# A nanobody interface with a virulence factor domain-containing protein

The target was a virulence factor domain-containing protein from Alphaproteobacteria, or possibly one domain of it.

Target sequence: MASTDITLVCWRDIPAQVIVGKGRKAAKQVLPERFEQAIDRAAMKVGAADTDAYLAEWRKTSLGSQEGDPSDIAAREIARLDAEYDQERLKQLIANDGWA

Starting nanobody (VHH): DVQLVESGGGLVQPGGSLRLSCAASGFTISTANMGWFRQAPGKEREFIGAILRVGGRTYYAISERGRFTISRDNSKNTLYLQMNSLRPEDTAVYYCAASDLTFANLFLNPEDNYWGQGTLVTVSS

The predicted pose of the binder on its target:
Amino acid sequence: MASTDITLVCWRDIPAQVIVGKGRKAAKQVLPERFEQAIDRAAMKVGAADTDAYLAEWRKTSLGSQEGDPSDIAAREIARLDAEYDQERLKQLIANDGWA
Amino acid sequence: DVQLVESGGGLVQPGGSLRLSCAASGFTISTANMGWFRQAPGKEREFIGAILRVGGRTYYAISERGRFTISRDNSKNTLYLQMNSLRPEDTAVYYCAASDLTFANLFLNPEDNYWGQGTLVTVSS
């Protein structure tokens, strides 16, 4: 079985990065810059930008596992998340303090 | 080739100040999330803080209690760590790190960073 774990790195509920696999062989891809910009705007809004509270909101969540090449899996997941989280959805996340 | 070279370490008395420099080559520092770490003898490497590539906002680990300040000078392609009110417990090798991944990657996946060689800071009377 060549099934590989997929991890989403988020700040609260705003996605930032996909990791497929573990360790040095893991495929890692970041979402477009607007995601990190949304995280920064949400963090500034809630007053967490310069404190340990900001750092504490970063988390990893599971997106399950898939068979196949980790780089291909990561690219597909990035494309899916990019399409799902358009600018309007990111604005809604910011308005709700980083929460869905 | 990406290179990070730390300098400015040395011997300093308790209560003193030092400014560490991290000269970067092979990339423009404003395009990366950059940070400072330290490793005391016999201890694990410890995250100090970082500066975001977008907007230049800085974030610090709580253990530093406002004694350390991170800044950058884009014209010199150099990252700085200003350390004040130094204590013997601050004795460590200080490392500069850079990531072209997310900001969180600096501290969640440190093996993926570009690293400097480190500069030794000794705080002793």

The site on the target combined helical residues, including E36, D40, M44, Y54 and L55, with strand residues such as Q17, K28 and W58. The nanobody's CDR2 loop lay mainly against the helices, while CDR3 reached across to the strands. Residues are numbered sequentially along each chain, not by an antibody scheme. All structures and binding changes described here were computational predictions, not experimental observations.

## The CDR3 and CDR2 loops

The first mutant combined F103L and D112Y in CDR3 and was predicted to bind more weakly than the start. F103 had rested against target Y54 and made a backbone hydrogen bond to target E36, while D112 had formed a salt bridge with target K28. The mutant could not be placed reliably, and the effects of its two edits could not be separated.

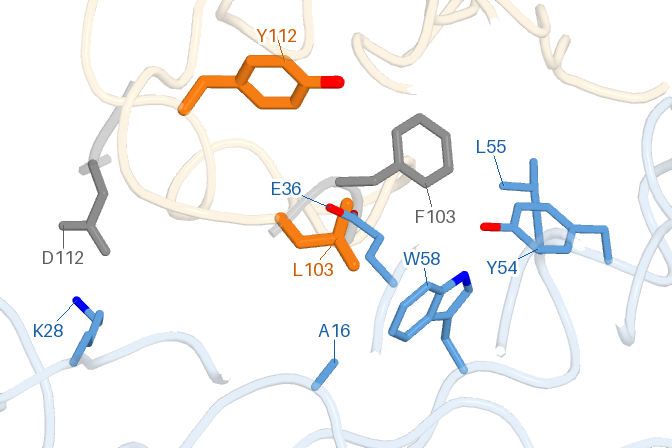
F103L and D112Y are overlaid on the earlier pose near target K28, E36 and Y54, with old side chains gray, new ones orange and target residues blue. Here and below, any dashes link polar atoms that lie close in one sampled model; some don't hold up in repeat predictions, and the text doesn't count them.

R57Q, in CDR2, was computed to be unfavorable. The arginine had paired with target D40 and lain against target M44. No dependable pose emerged for glutamine, but a neutral amide cannot form a salt bridge, which may explain the loss.

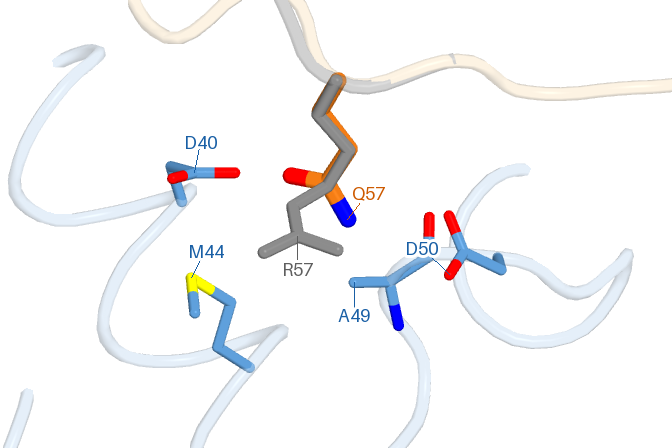
R57Q is overlaid on the earlier pose near target D40 and M44.

The CDR3 edits T102K and P110K together were inferior by the score, leaving the start as the best design so far. T102 had fitted against target A16, Q17 and V30, hydrogen-bonding to the glutamine, whereas P110 had no stable contact. A long lysine might crowd the threonine's niche, and replacing proline might loosen the loop, but the mutant's placement was too uncertain to tell.

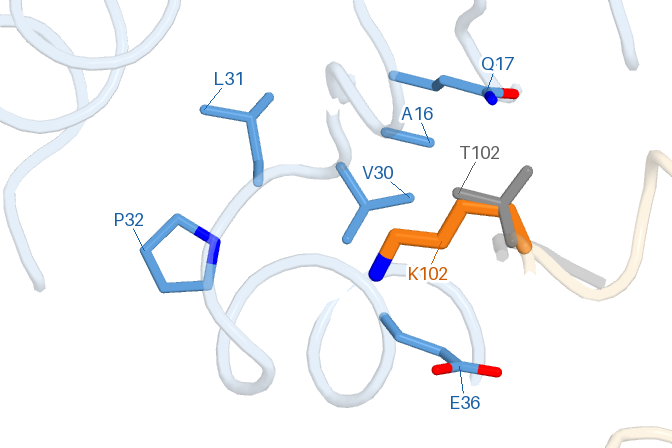
T102K is shown with target A16, Q17 and V30.

## Around the D40 helix and at the base of CDR3

With G55R in CDR2, the nanobody was predicted to bind more tightly, and the edit was kept. Glycine had made no lasting contact, whereas arginine formed a salt bridge with target D40, albeit near the like charge of target R41. Binder V54 shifted from target E33 to target E36 and D40, and binder Y59 and F103 lost their hydrogen bonds. The new charge pair apparently outweighed these costs.

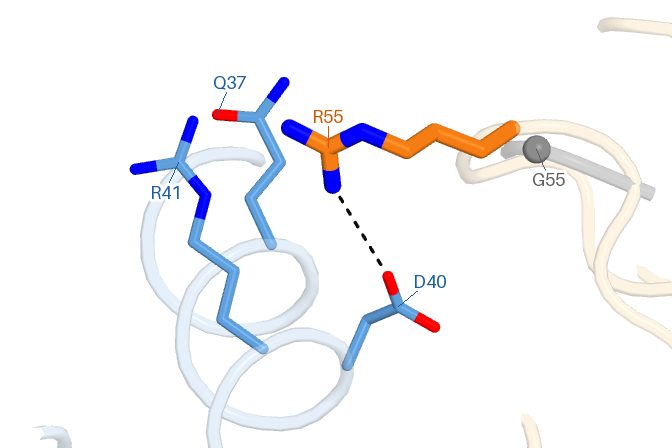
G55R is shown with target Q37, D40 and R41.

S99T, near the base of CDR3, was computed to be favorable and was carried forward. Neither serine nor threonine touched the target consistently, so the contacts did not explain the gain.

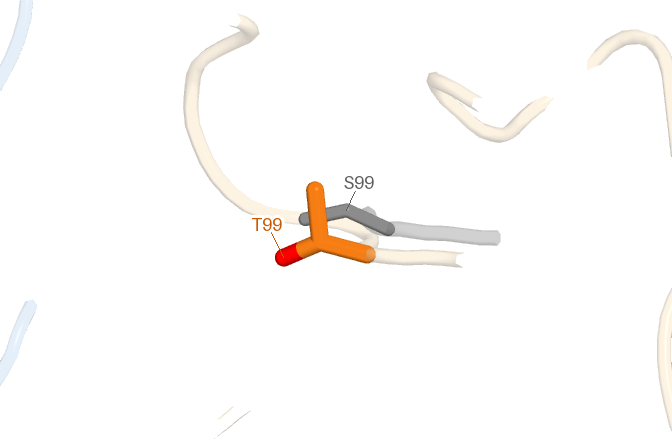
S99T is shown with no target residue close enough to draw.

A mutant pairing N33S in CDR1 with R57W was predicted to bind more weakly than the best design so far. N33 had only grazed target E36, and serine made no steady contact. Tryptophan lay against target M44 and A49 but gave up the salt bridge to target D40. New contacts from binder Y59 and F107 evidently did not compensate, although either edit could have caused the decline.

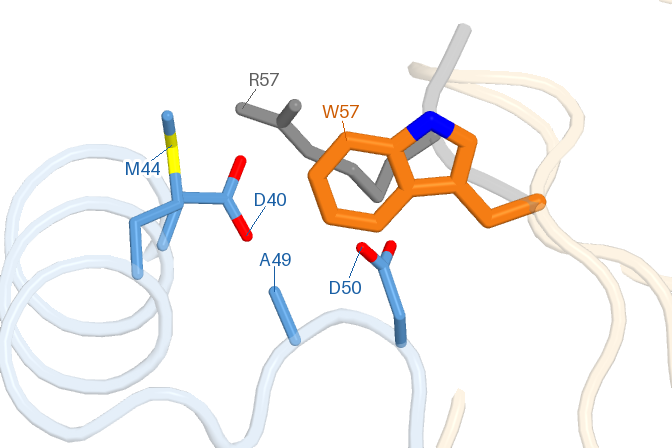
R57W is shown with target D40, M44 and A49.

R57G was inferior by the score. Removing the side chain erased its contacts with target D40 and M44. Binder R55 took up packing on that methionine and binder N33 gained a hydrogen bond to target E36, but these seemed poor substitutes.

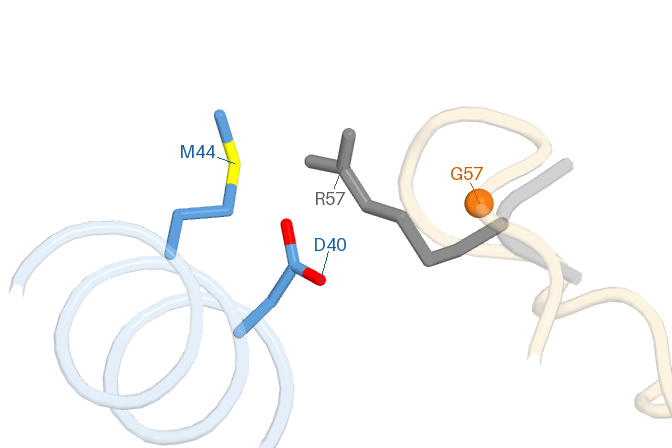
R57G is shown with target D40 and M44.

## The surfaces around M44 and the strands

Together, Y59W in CDR2 and A104M in CDR3 were superior by the score, and both entered the best design so far. Tryptophan retained tyrosine's contacts with target T51 and Y54, while exchanging target A49 for M44, A48 and D50. Methionine touched target W58, as alanine had, and also reached target V9. Both larger side chains plausibly buried more surface, so neither could be credited alone.

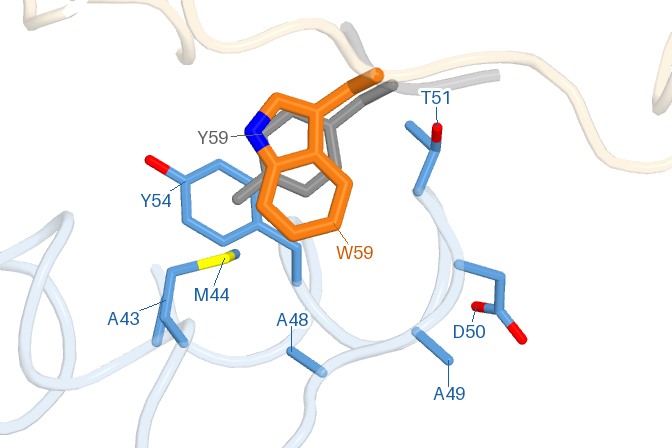
Y59W is shown with target M44, A48, D50, T51 and Y54.

The R57H mutant was predicted to bind more weakly. Histidine still met target M44 and D40, but a hydrogen bond replaced the salt bridge. Because histidine is mostly uncharged at neutral pH, this result, like the earlier replacements, suggested that positive charge mattered at position 57.

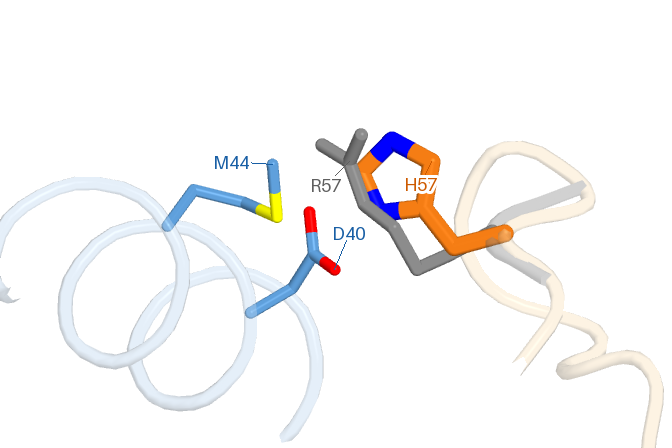
R57H is shown with target D40 and M44.

L101N, in CDR3, was computed to be strongly unfavorable. Leucine had nestled against target K28 and V30, and the mutant had no reliable pose. A short, polar amide was probably a poor partner for valine and the hydrocarbon stem of lysine.

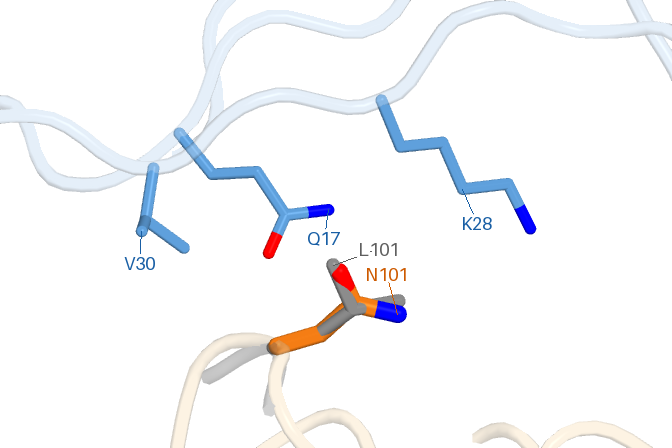
L101N is overlaid on the earlier pose near target Q17, K28 and V30.

## The charged sites at D40 and K28

The reversion R55G was predicted to bind far more weakly. The salt bridge from position 55 to target D40 disappeared, as did the packing of binder V54 on that aspartate and of binder F103 on target L55. The arginine may therefore have helped to seat both loops.

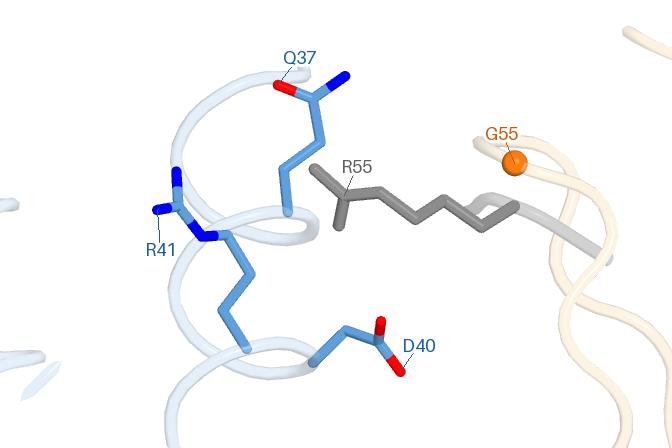
R55G is shown with target Q37, D40 and R41.

Combining R55N with W59F gave a mutant that was inferior by the score. Asparagine offered target D40 a hydrogen bond in place of a salt bridge. Phenylalanine lost tryptophan's contacts with target M44 and A48 while gaining target A49. Either change could have contributed.

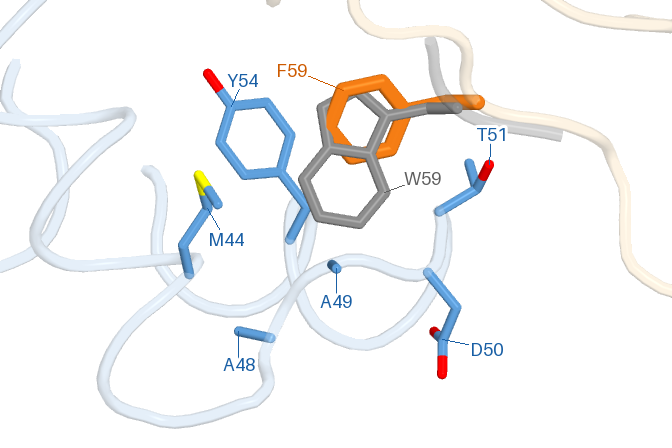
W59F is shown with target M44, A48, A49 and Y54.

On its own, D112Y was computed to be highly unfavorable. Aspartate had paired with target K28, and the mutant could not be positioned with confidence. This isolated an edit from the first mutant, and suggested that losing the negative charge, adding a bulky ring, or both disrupted the interface.

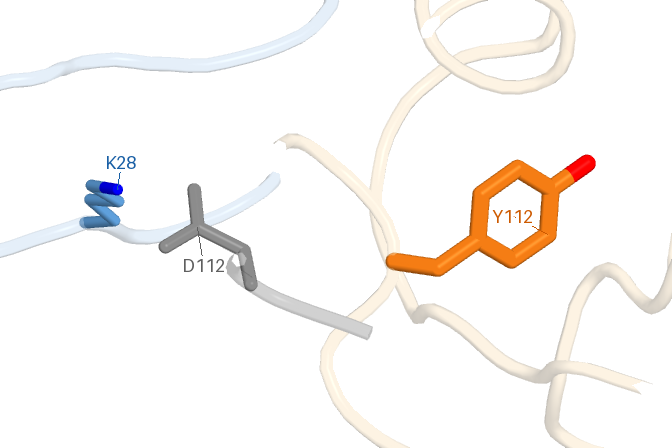
D112Y is overlaid on the earlier pose beside target K28.

## The region around Y54, L55 and Q17

The CDR3 mutant F107V was predicted to bind more tightly and became the best design so far. Phenylalanine had leaned on target L55, which valine only brushed. Reduced contact did not account for the improvement, although the smaller residue may have been easier for the loop to accommodate.

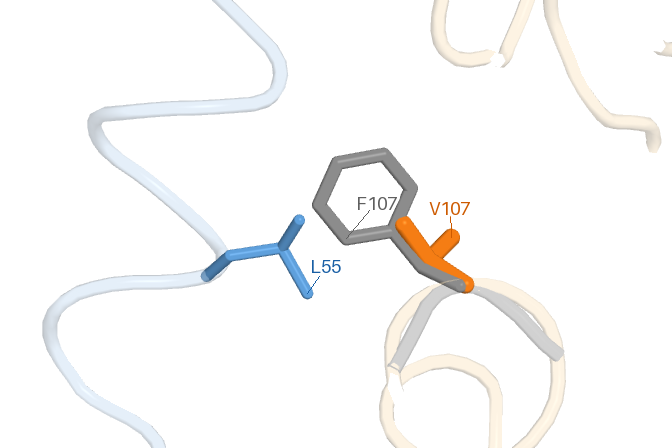
F107V is shown with target L55.

W59Y and the CDR3 edit N105D were jointly computed to be favorable, and both were retained. The restored tyrosine touched target A49 instead of M44 and A48, and aspartate preserved asparagine's hydrogen bond to target Q17. Binder I62 gained contact with target D52, while binder L101 and T102 lost some interactions around target A16 and Q17. These mixed changes did not reveal which edit helped, or why.

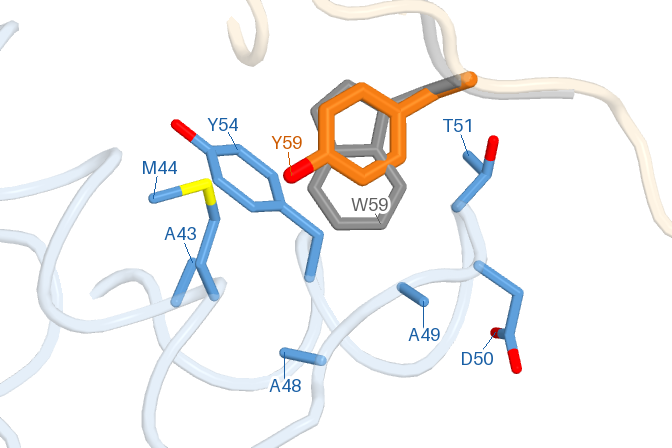
W59Y is shown with target A49, D50, T51 and Y54.

## The neighboring charges D40 and R41

R55K left predicted binding about the same, so arginine stayed. Lysine maintained the salt bridge to target D40 without arginine's close approach to target R41. Either positive side chain seemed to serve.

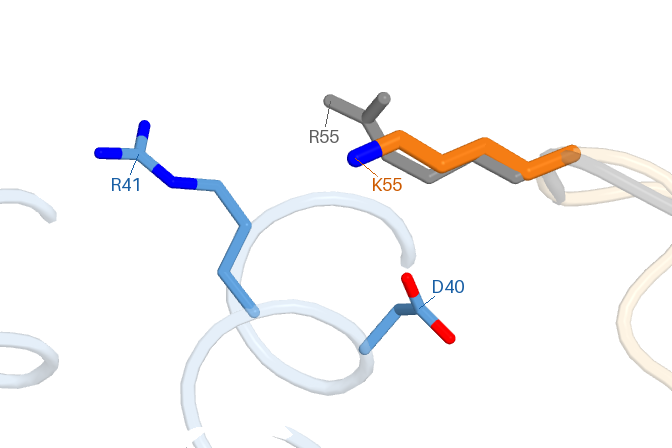
R55K is shown with target D40 and R41.

R55D was far inferior by the score. The salt bridge gave way to a negative charge beside target D40, and binder F103 lost contact with target L55, although binder R57 gained packing on target D40. Repulsion was the likely cause, implying that position 55 responded more to the target's aspartate than to the adjacent arginine.

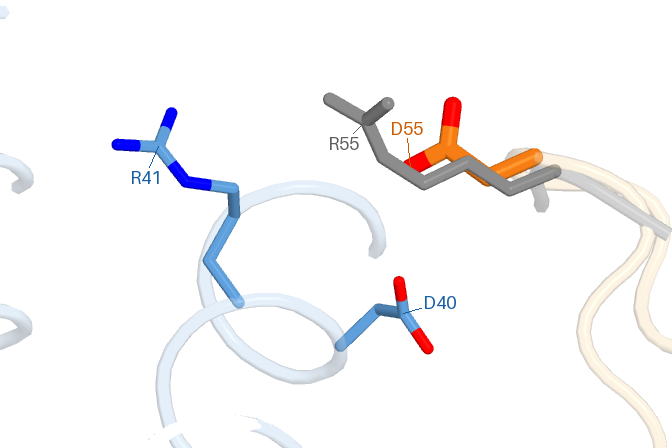
R55D is shown with target D40 and R41.

## The interface as a whole

The best design overall differed from the start by G55R, S99T, A104M, N105D and F107V, with position 59 back at tyrosine. It was predicted to bind far more tightly than the start, and its interface was modelled with confidence.

Final sequence: DVQLVESGGGLVQPGGSLRLSCAASGFTISTANMGWFRQAPGKEREFIGAILRVRGRTYYAISERGRFTISRDNSKNTLYLQMNSLRPEDTAVYYCAATDLTFMDLVLNPEDNYWGQGTLVTVSS

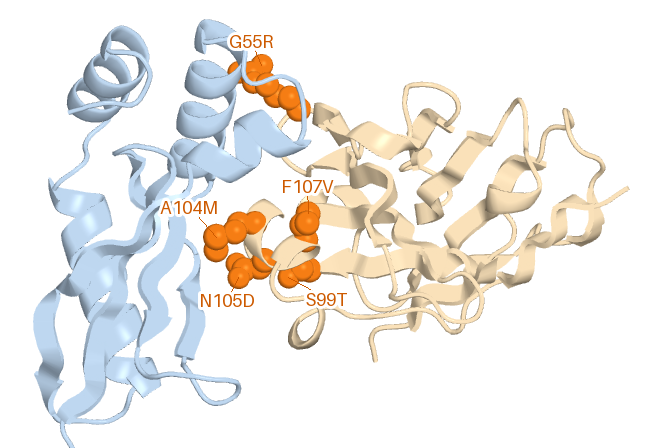
The final complex is shown with the target pale blue, the binder pale orange and the side chains that differ from the start as orange spheres.

The predictions favored complementary charges on both sides of the site: arginine at binder position 57 and arginine or lysine at 55, facing target D40, and aspartate at 112, facing target K28. Binder R53 also paired with target E36, although it was never varied.

Between these charges, the favored design placed nonpolar L101 against target K28, aromatic Y59 and F103 against target Y54, and the small, polar T102 and D105 beside target Q17. Its M104 reached target V9 and W58. Of these positions, only 101 was tested alone. Threonine at 99 and valine at 107 were also preferred, despite making little or no contact.

The predictions argued against uncharged replacements for binder R57, glycine or aspartate at 55, a short polar side chain at 101, and tyrosine in place of the acid at 112.